The target was a toxin from Rickettsia.

Target sequence: MMSKILPYKLTRIAESDLLQIKYYSEEVWGQDITKKYLTQIHNKCIEICNFPHIRINRPEIFESVKSIAINSHMILYALVDNKIEILRVLHKNMDITKIYSKKLT

Starting nanobody, numbered sequentially along the chain: QVQLVESGGGLVQAGDSLRLSCAASGRTFGLVVMGWFRQAPGKERERVASISLIFDSTDYADSVKGRFTISRDNAKRTLYLQMNTLKPEDTAVYYCAARDVGGNDYWGQGTQVTVSS

Predicted structure:
């Protein structure tokens, strides 16, 4: 079981988001810039674990969902069973309400 | 799928160092986590060290902190475990493991490490 590598949980969809960011960024900007950017995202996720309550609520997705911006992306997260769960890492230009309007059913 | 092949195990004396390698092949671009596990005779398999393939962040079991270092080669799809200051209690079969974005786990066949006092 590989579950203890991070102090927060990534959903499978969030892992997919991050892989897409990684490979796109490596193609466009190279490995060095990409590593720095992904490190910034990781550090923001750790910050969320330490200070989970000073972020923007996203009740249009679900009551317990919050978000925080990091550069050109937005991290969606929730507190699930007293643990921070990273739900998505999306480009800030994406319309979240359109993405999630059908998934509430 | 993904194949993992460990190498570098052997018999050494307490205080020696040893470096394990794990070659990954197949559909490796979907992997998100890799790690090293070990199993001593009569004991449950335990995690030794792990590394995120997204962030390169690492985590270690308390029993190996400061002595073992996990690393990988970005281009070669190879995972390493540098084991310094080996102790007889490090004697075990060491397994390379990985998880992909779909939640599938992959395991190597293991390599024996034996540390004599």
């Amino acid at each position: 079981m590989m579950s203890k590598i991070l102090p927060y949980k990534l959903t499978r969809i969030a892992e997919s988001d991050l892989l897409q960011i990684k490979y796109y960024s490596e193609e466009v900007w190279g490995q060095d810039i990409t590593k720095k950017y992904l490190t910034q995202i990781h550090n923001k996720c750790i910050e969320i674990c330490n200070f989970p309550h000073i972020r923007i609520n996203r009740p249009e997705i679900f009551e317990s969902v919050k978000s925080i911006a990091i550069n050109s992306h937005m991290i969606l997260y929730a507190l699930v069973d007293n643990k921070i769960e990273i739900l998505r890492v999306l480009h800030k230009n994406m319309d979240i309400t359109k993405i999630y309007s059908k998934k509430l059913t | 799928q993904v194949q993992l092949v460990e190498s570098g195990g052997g018999l050494v004396q307490a205080g020696d160092s040893l470096r394990l390698s794990c070659a990954a092949s197949g559909r490796t671009f979907g992997l998100v986590v890799m790690g090293w596990f070990r199993q001593a005779p009569g004991k449950e398999r335990e995690r030794v060290a792990s590394i995120s393939l997204i962030f390169d962040s690492t985590d270690y079991a308390d029993s190996v902190k400061g002595r073992f270092t996990i690393s990988r080669d970005n281009a070669k799809r190879t995972l390493y475990l540098q084991m310094n200051t080996l102790k007889p209690e490090d004697t075990a079969v060491y397994y390379c493991a990985a998880r992909d974005v779909g939640g599938n786990d992959y395991w190597g066949q293991g390599t024996q490490v034996t540390v004599s006092s």

All structures and changes in binding described here were predicted by computer, and none was measured at the bench.

Step 1, F29R in the binder's CDR1, seemed to enhance predicted affinity and gave a new incumbent. Like the phenylalanine, the arginine lay against target Y23 and hydrogen-bonded to it through the backbone, its long stem apparently standing in for the ring. Elsewhere, binder D59 met target K4, while binder G102 lost its backbone hydrogen bond to target R12. These contacts did not clearly explain the gain.

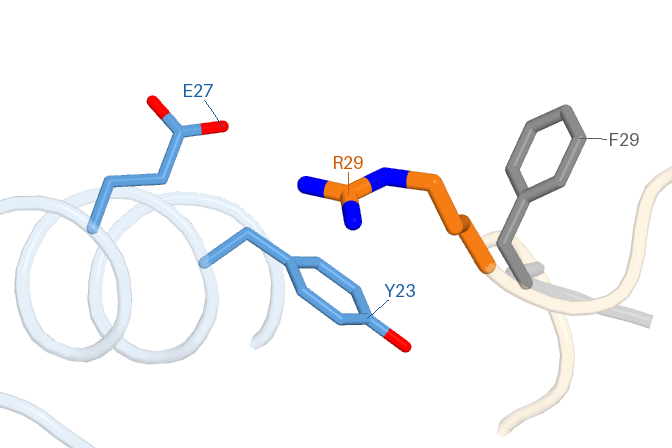
F29R beside target Y23 and E27, with the old side chain in gray, the new one in orange and target residues in blue. Here and below, any dashes link polar atoms that lie close in one sampled model; the text goes by what most predictions agree on, which may be fewer bonds.

Step 2 set S52H, in CDR2, against the incumbent: the variant was predicted to bind tighter and was kept. Serine had only grazed target M2 and I5, whereas histidine rested on I5 and L6, so the ring probably filled space beside this nonpolar loop. Binder I54 also traded target E15 for L38, binder F55 reached target Y8, and binder V32 left target L19.

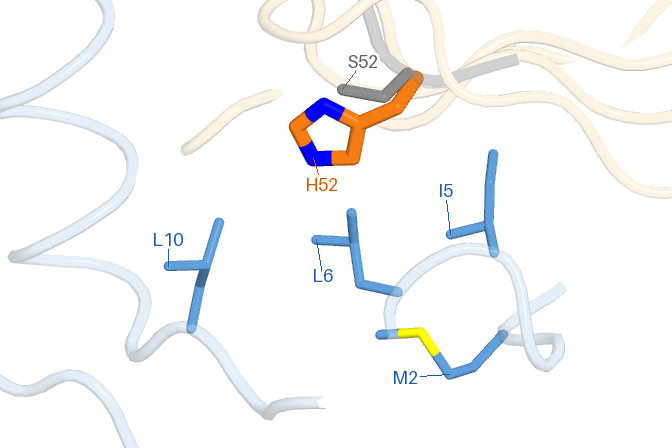
S52H with target M2, I5, L6 and L10.

With S57P+G102D+G103N in place at step 3, the binder roughly matched the incumbent in predicted binding, so the changes were dropped. In CDR2, proline settled on target I5, which serine had only brushed. In CDR3, N103 made closer contact with target R12, while D102 stayed at its fringe. The added contacts brought no evident net benefit.

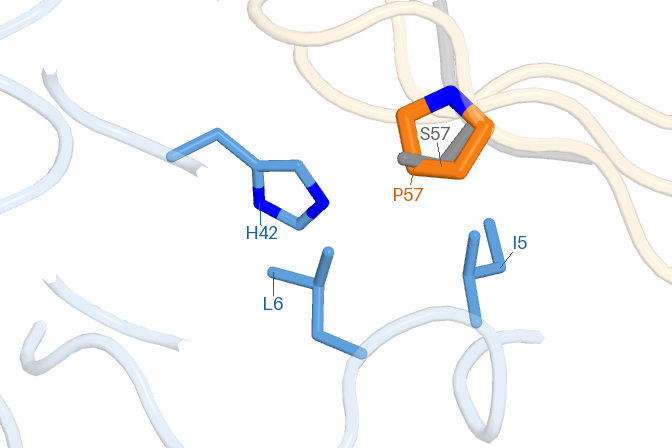
S57P with target I5, L6 and H42.

Introduced at step 4, L53Y+F55Y+V101I severely compromised predicted affinity and was discarded. The variant could not be placed reliably on the target. In the incumbent, F55 in CDR2 had nestled among target L6, Y8, L18, L38 and H42, and V101 in CDR3 had lain along target E15, S16 and L19. A hydroxyl in the largely nonpolar pocket, or extra bulk at binder position 53 or 101, may have spoiled the fit.

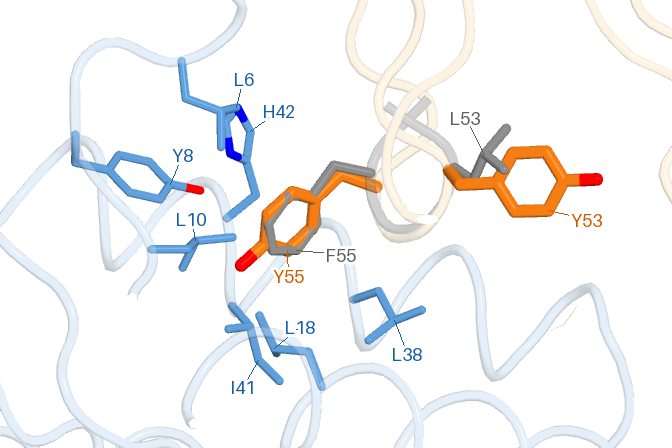
F55Y and L53Y, with target residues including L6, Y8, L18, L38 and H42.

At step 5, G102D alone was expected to leave the nanobody about as able to bind, and the incumbent stood. Aspartate turned a glancing contact with target R12 into a backbone hydrogen bond, but formed no salt bridge. Binder D56 lost its salt bridge to target K35, while binder K76 moved away from the like charge of target K22, so gains and losses may have cancelled.

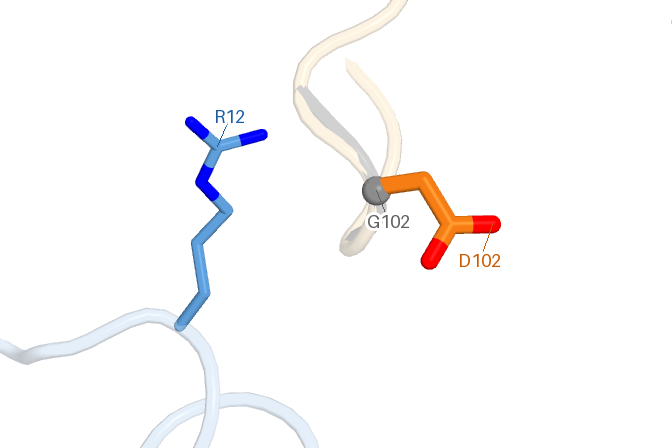
G102D beside target R12.

Step 6, R29I+H52W+S57Y, seemed to diminish predicted affinity sharply and was rejected. No dependable model of the complex emerged. Binder R29 had leaned on target Y23, and binder H52 and S57 had both bordered target I5 and L6. Two bulky aromatics might have overcrowded that loop, although no single change could be blamed.

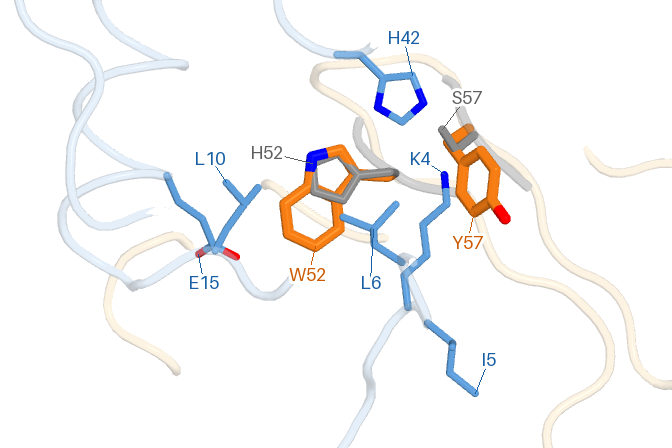
H52W and S57Y, with target residues including I5, L6 and H42.

Step 7 compared S57P alone with the incumbent: they were predicted to bind about equally, and serine stayed. Proline again sat on target I5, and binder F55 reached target I41, but the serine's light contacts with target L6 and H42 did not become firm ones. The binder loop appeared to tolerate a rigid residue without profiting from it.

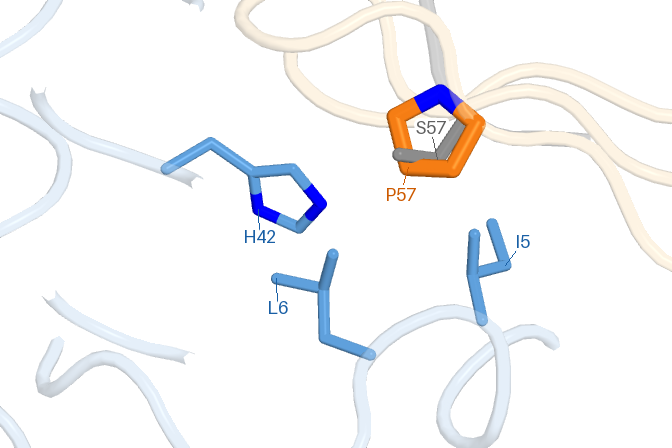
S57P near target I5, L6 and H42.

With D105L in place at step 8, the binder performed about as well as the incumbent in the prediction, and the change was not kept. This CDR3 aspartate had no consistent partner, while leucine reached target M1. A nonpolar contact at the very tip of a chain, which is often mobile, may have been worth little.

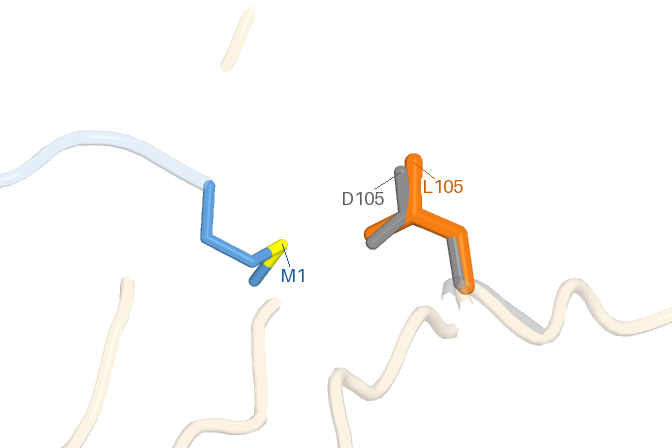
D105L beside target M1.

Introduced at step 9, S57V+A98V+D105L improved predicted affinity, and the variant became the incumbent. V57 pressed against target L6 and H42, which serine had only skimmed. In CDR3, the previously unengaged positions 98 and 105 both met target M2, V98 faintly and L105 firmly. Binder F55 gained target I41, and the backbone hydrogen bond to target Y23 passed from binder R29 to G30. Broader nonpolar contact was a plausible cause. Since D105L alone had been neutral, the gain probably required at least one of the valines.

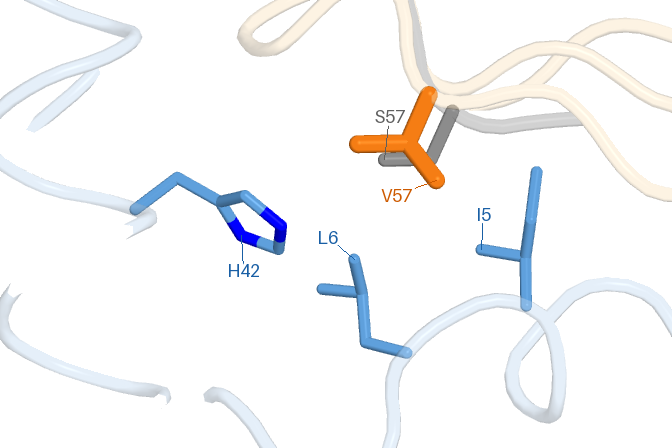
S57V with target I5, L6 and H42.

At step 10, G30A in CDR1 was expected to leave the nanobody less able to bind, so glycine stayed. Alanine touched target L19, but the backbone hydrogen bond to target Y23 disappeared, as did the contact of binder R29 with that ring. Glycine may have allowed a backbone shape or a close approach that even a methyl group disturbed.

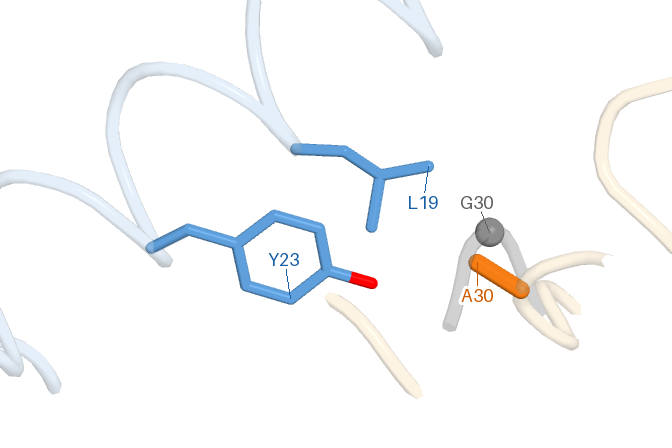
G30A with target L19 and Y23.

Step 11, I54Y in CDR2, seemed to lower predicted affinity and was dropped. Isoleucine had fitted against target L18, L19 and L38. Tyrosine kept the first two, added target E15 and K22, and hydrogen-bonded to the E15 backbone, but gave up L38. Its neighbor, binder F55, lost target L18 and I41, suggesting that the new bond did not repay the disturbed nonpolar fit.

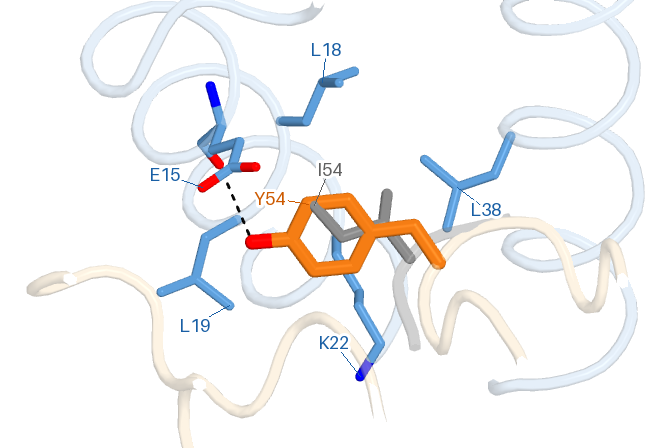
I54Y among target E15, L18, L19, K22 and L38.

Step 12 set I51V against the incumbent: predicted binding was about the same, and isoleucine remained. Both side chains at this CDR2 position made only marginal contact with target I5, so the missing carbon probably mattered little to the interface.

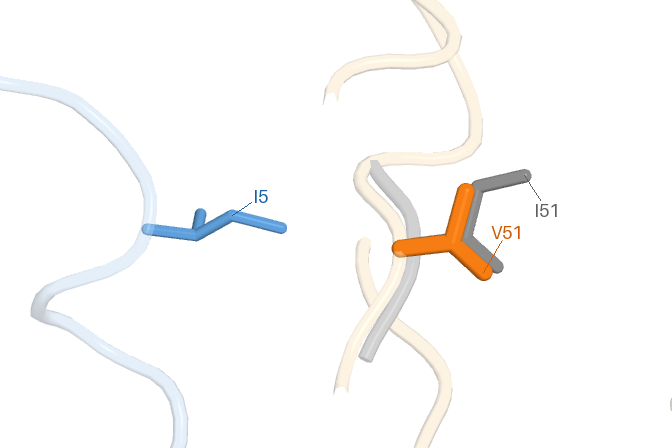
I51V beside target I5.

With G102E in place at step 13, the binder was predicted to roughly equal the incumbent, which was retained. Glutamate, like glycine, scarcely reached target R12. As with aspartate earlier, placing a negative charge in the arginine's vicinity produced no salt bridge.

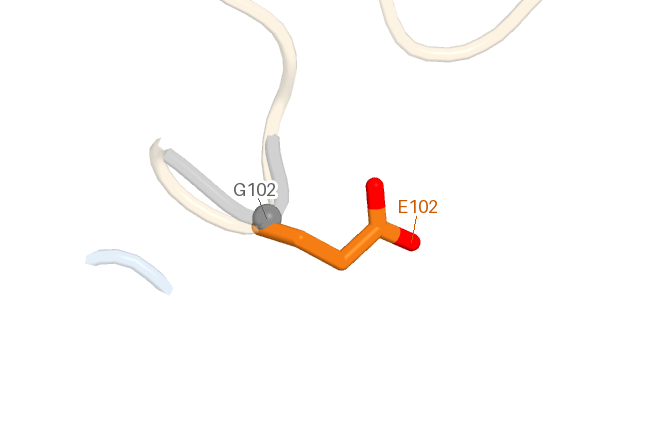
G102E, with no target residue near enough to be drawn.

Introduced at step 14, V32F+L53A+V101I greatly reduced predicted affinity and was rejected. In CDR1, F32 kept target E15 and added L19. Binder I101 held target S16 and L19 but lost E15, and binder A53 remained peripheral to target K22. Binder I54 lost target L18, and the hydrogen bond to target Y23 shifted back from binder G30 to R29. Two enlarged side chains facing one helix may have displaced the binder, though their effects were not separated.

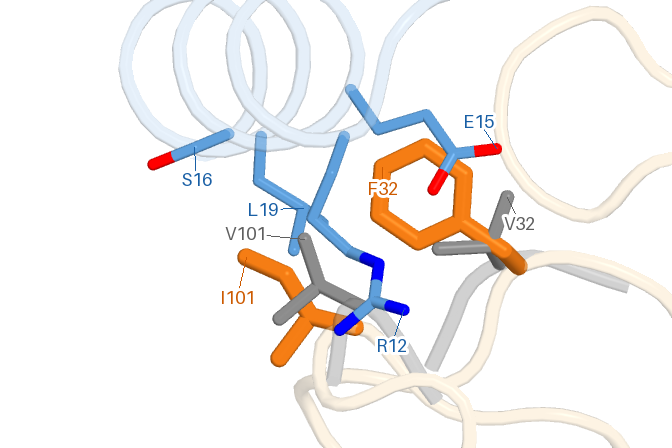
V101I and V32F with target R12, E15, S16 and L19.

At step 15, L31V+L53I+R99Q was expected to make the nanobody a weaker binder and was set aside. Binder positions 31 and 53 had only slight target contact before and after. In CDR3, glutamine removed the salt bridge from R99 to target E15, along with its unfavorable proximity to target R12. Binder G30 also lost its hydrogen bond to target Y23. The lost bonds plausibly outweighed the relief from repulsion.

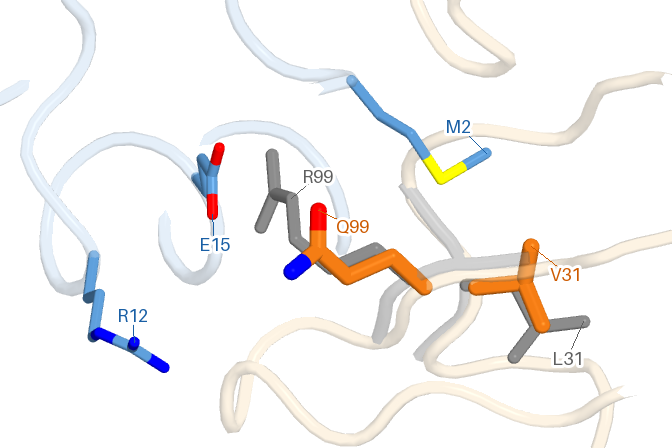
R99Q and L31V with target M2, R12 and E15.

Step 16, M34I in CDR1, seemed to leave predicted affinity intact and was not adopted. Methionine had just brushed target M2, and isoleucine made no lasting contact, consistent with a position that contributed little directly.

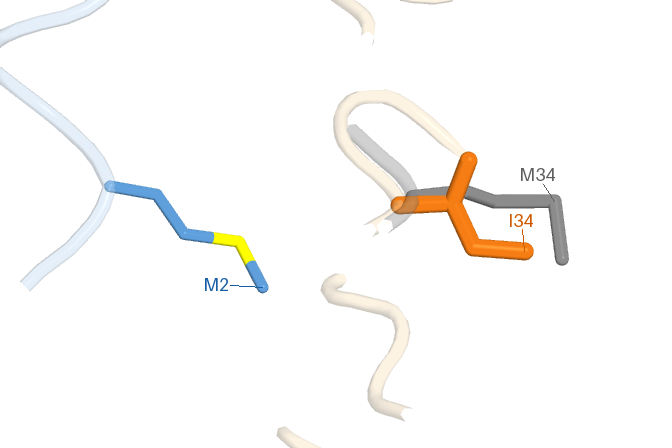
M34I near target M2.

Step 17 compared M34V+H52L+F55K with the incumbent: the variant was predicted to bind far more weakly and was discarded. Its position on the target could not be modelled with confidence. Binder H52 had covered target I5 and L6, and binder F55 had filled the pocket between the target's loop and helices. Burying a charged lysine there would probably be costly, but the other changes may have contributed.

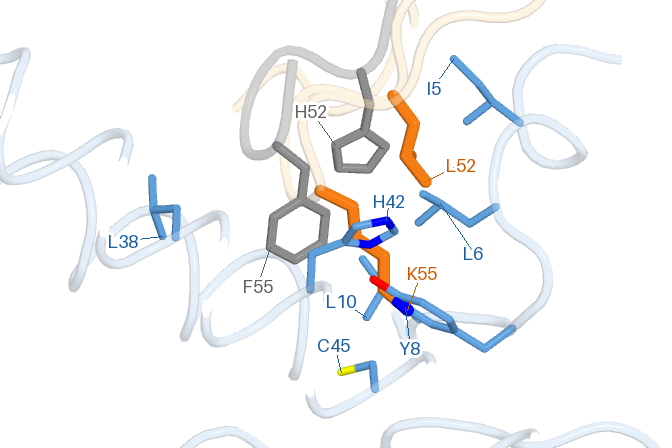
F55K and H52L laid onto the earlier design's pose, with target residues including I5, L6, Y8, L38 and H42.

With S50I in place at step 18, the binder stayed about level with the incumbent in predicted binding, so serine was kept. Isoleucine made this CDR2 position's faint contact with target I5 a firm one. It may have added little because binder H52 already covered part of that residue.

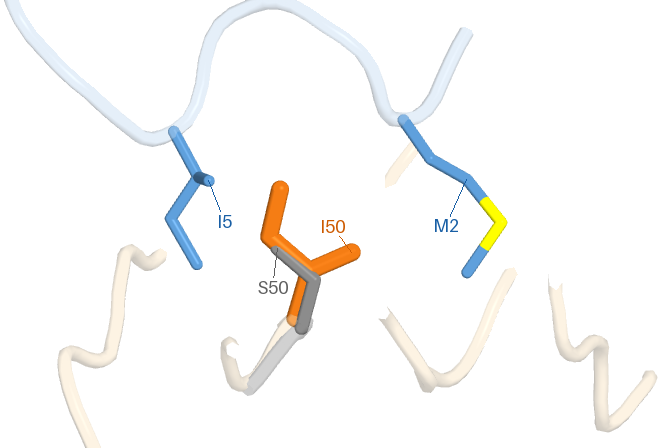
S50I with target M2 and I5.

Introduced at step 19, G103N left predicted affinity essentially conserved, and the incumbent stood. Asparagine, like glycine, hardly met target R12, suggesting that this part of CDR3 lay at a tolerant edge of the interface.

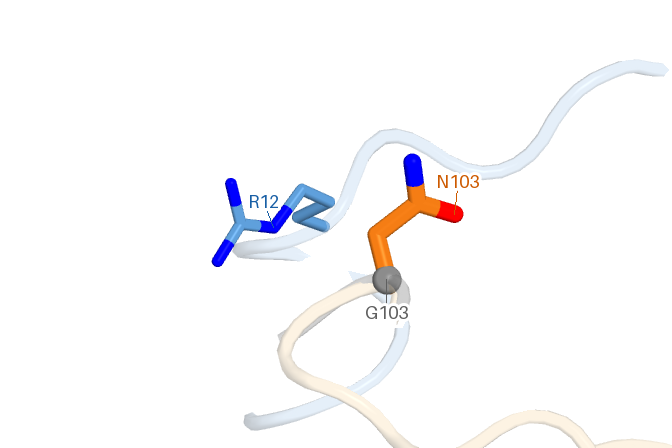
G103N near target R12.

The best design overall came from step 9 and carried F29R+S52H+S57V+A98V+D105L. It was predicted to bind far better than the starting nanobody, with a confidently modelled interface.

Final sequence: QVQLVESGGGLVQAGDSLRLSCAASGRTRGLVVMGWFRQAPGKERERVASIHLIFDVTDYADSVKGRFTISRDNAKRTLYLQMNTLKPEDTAVYYCAVRDVGGNLYWGQGTQVTVSS

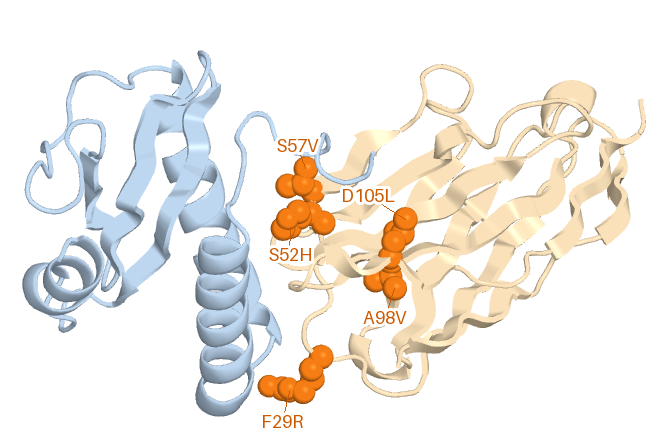
The whole final complex, with the target in pale blue, the binder in pale orange and the side chains that differ from the start as orange spheres.

Taken together, the predictions favored a closely fitted, largely nonpolar CDR2. Binder F55 sat among target L6, Y8, L18, L38, I41 and H42, with the aliphatic binder I54 against target L18, L19 and L38. Histidine served better than serine at binder position 52, facing target I5 and L6. A compact valine at binder position 57, against target L6 and H42, was favored as a set with nonpolar binder V98 and L105 near target M2, which binder V33 and framework F37 also covered. Around this core, the preferred binder had arginine at 29 and glycine at 30 to engage target Y23, a positive R99 to pair with target E15, and small nonpolar V32 and V101 along the E15 helix.

The predictions argued against alanine at binder position 30 and tyrosine at 54. Less certainly, because the changes came in groups, they also disfavored a polar or charged group at 55, very large aromatics at 52 and 57, extra bulk at 32 and 101, and loss of the R99 salt bridge. Changes tried singly at binder positions 34, 50, 51, 102 and 103 made little difference, and new contacts with target R12 brought no predicted gain.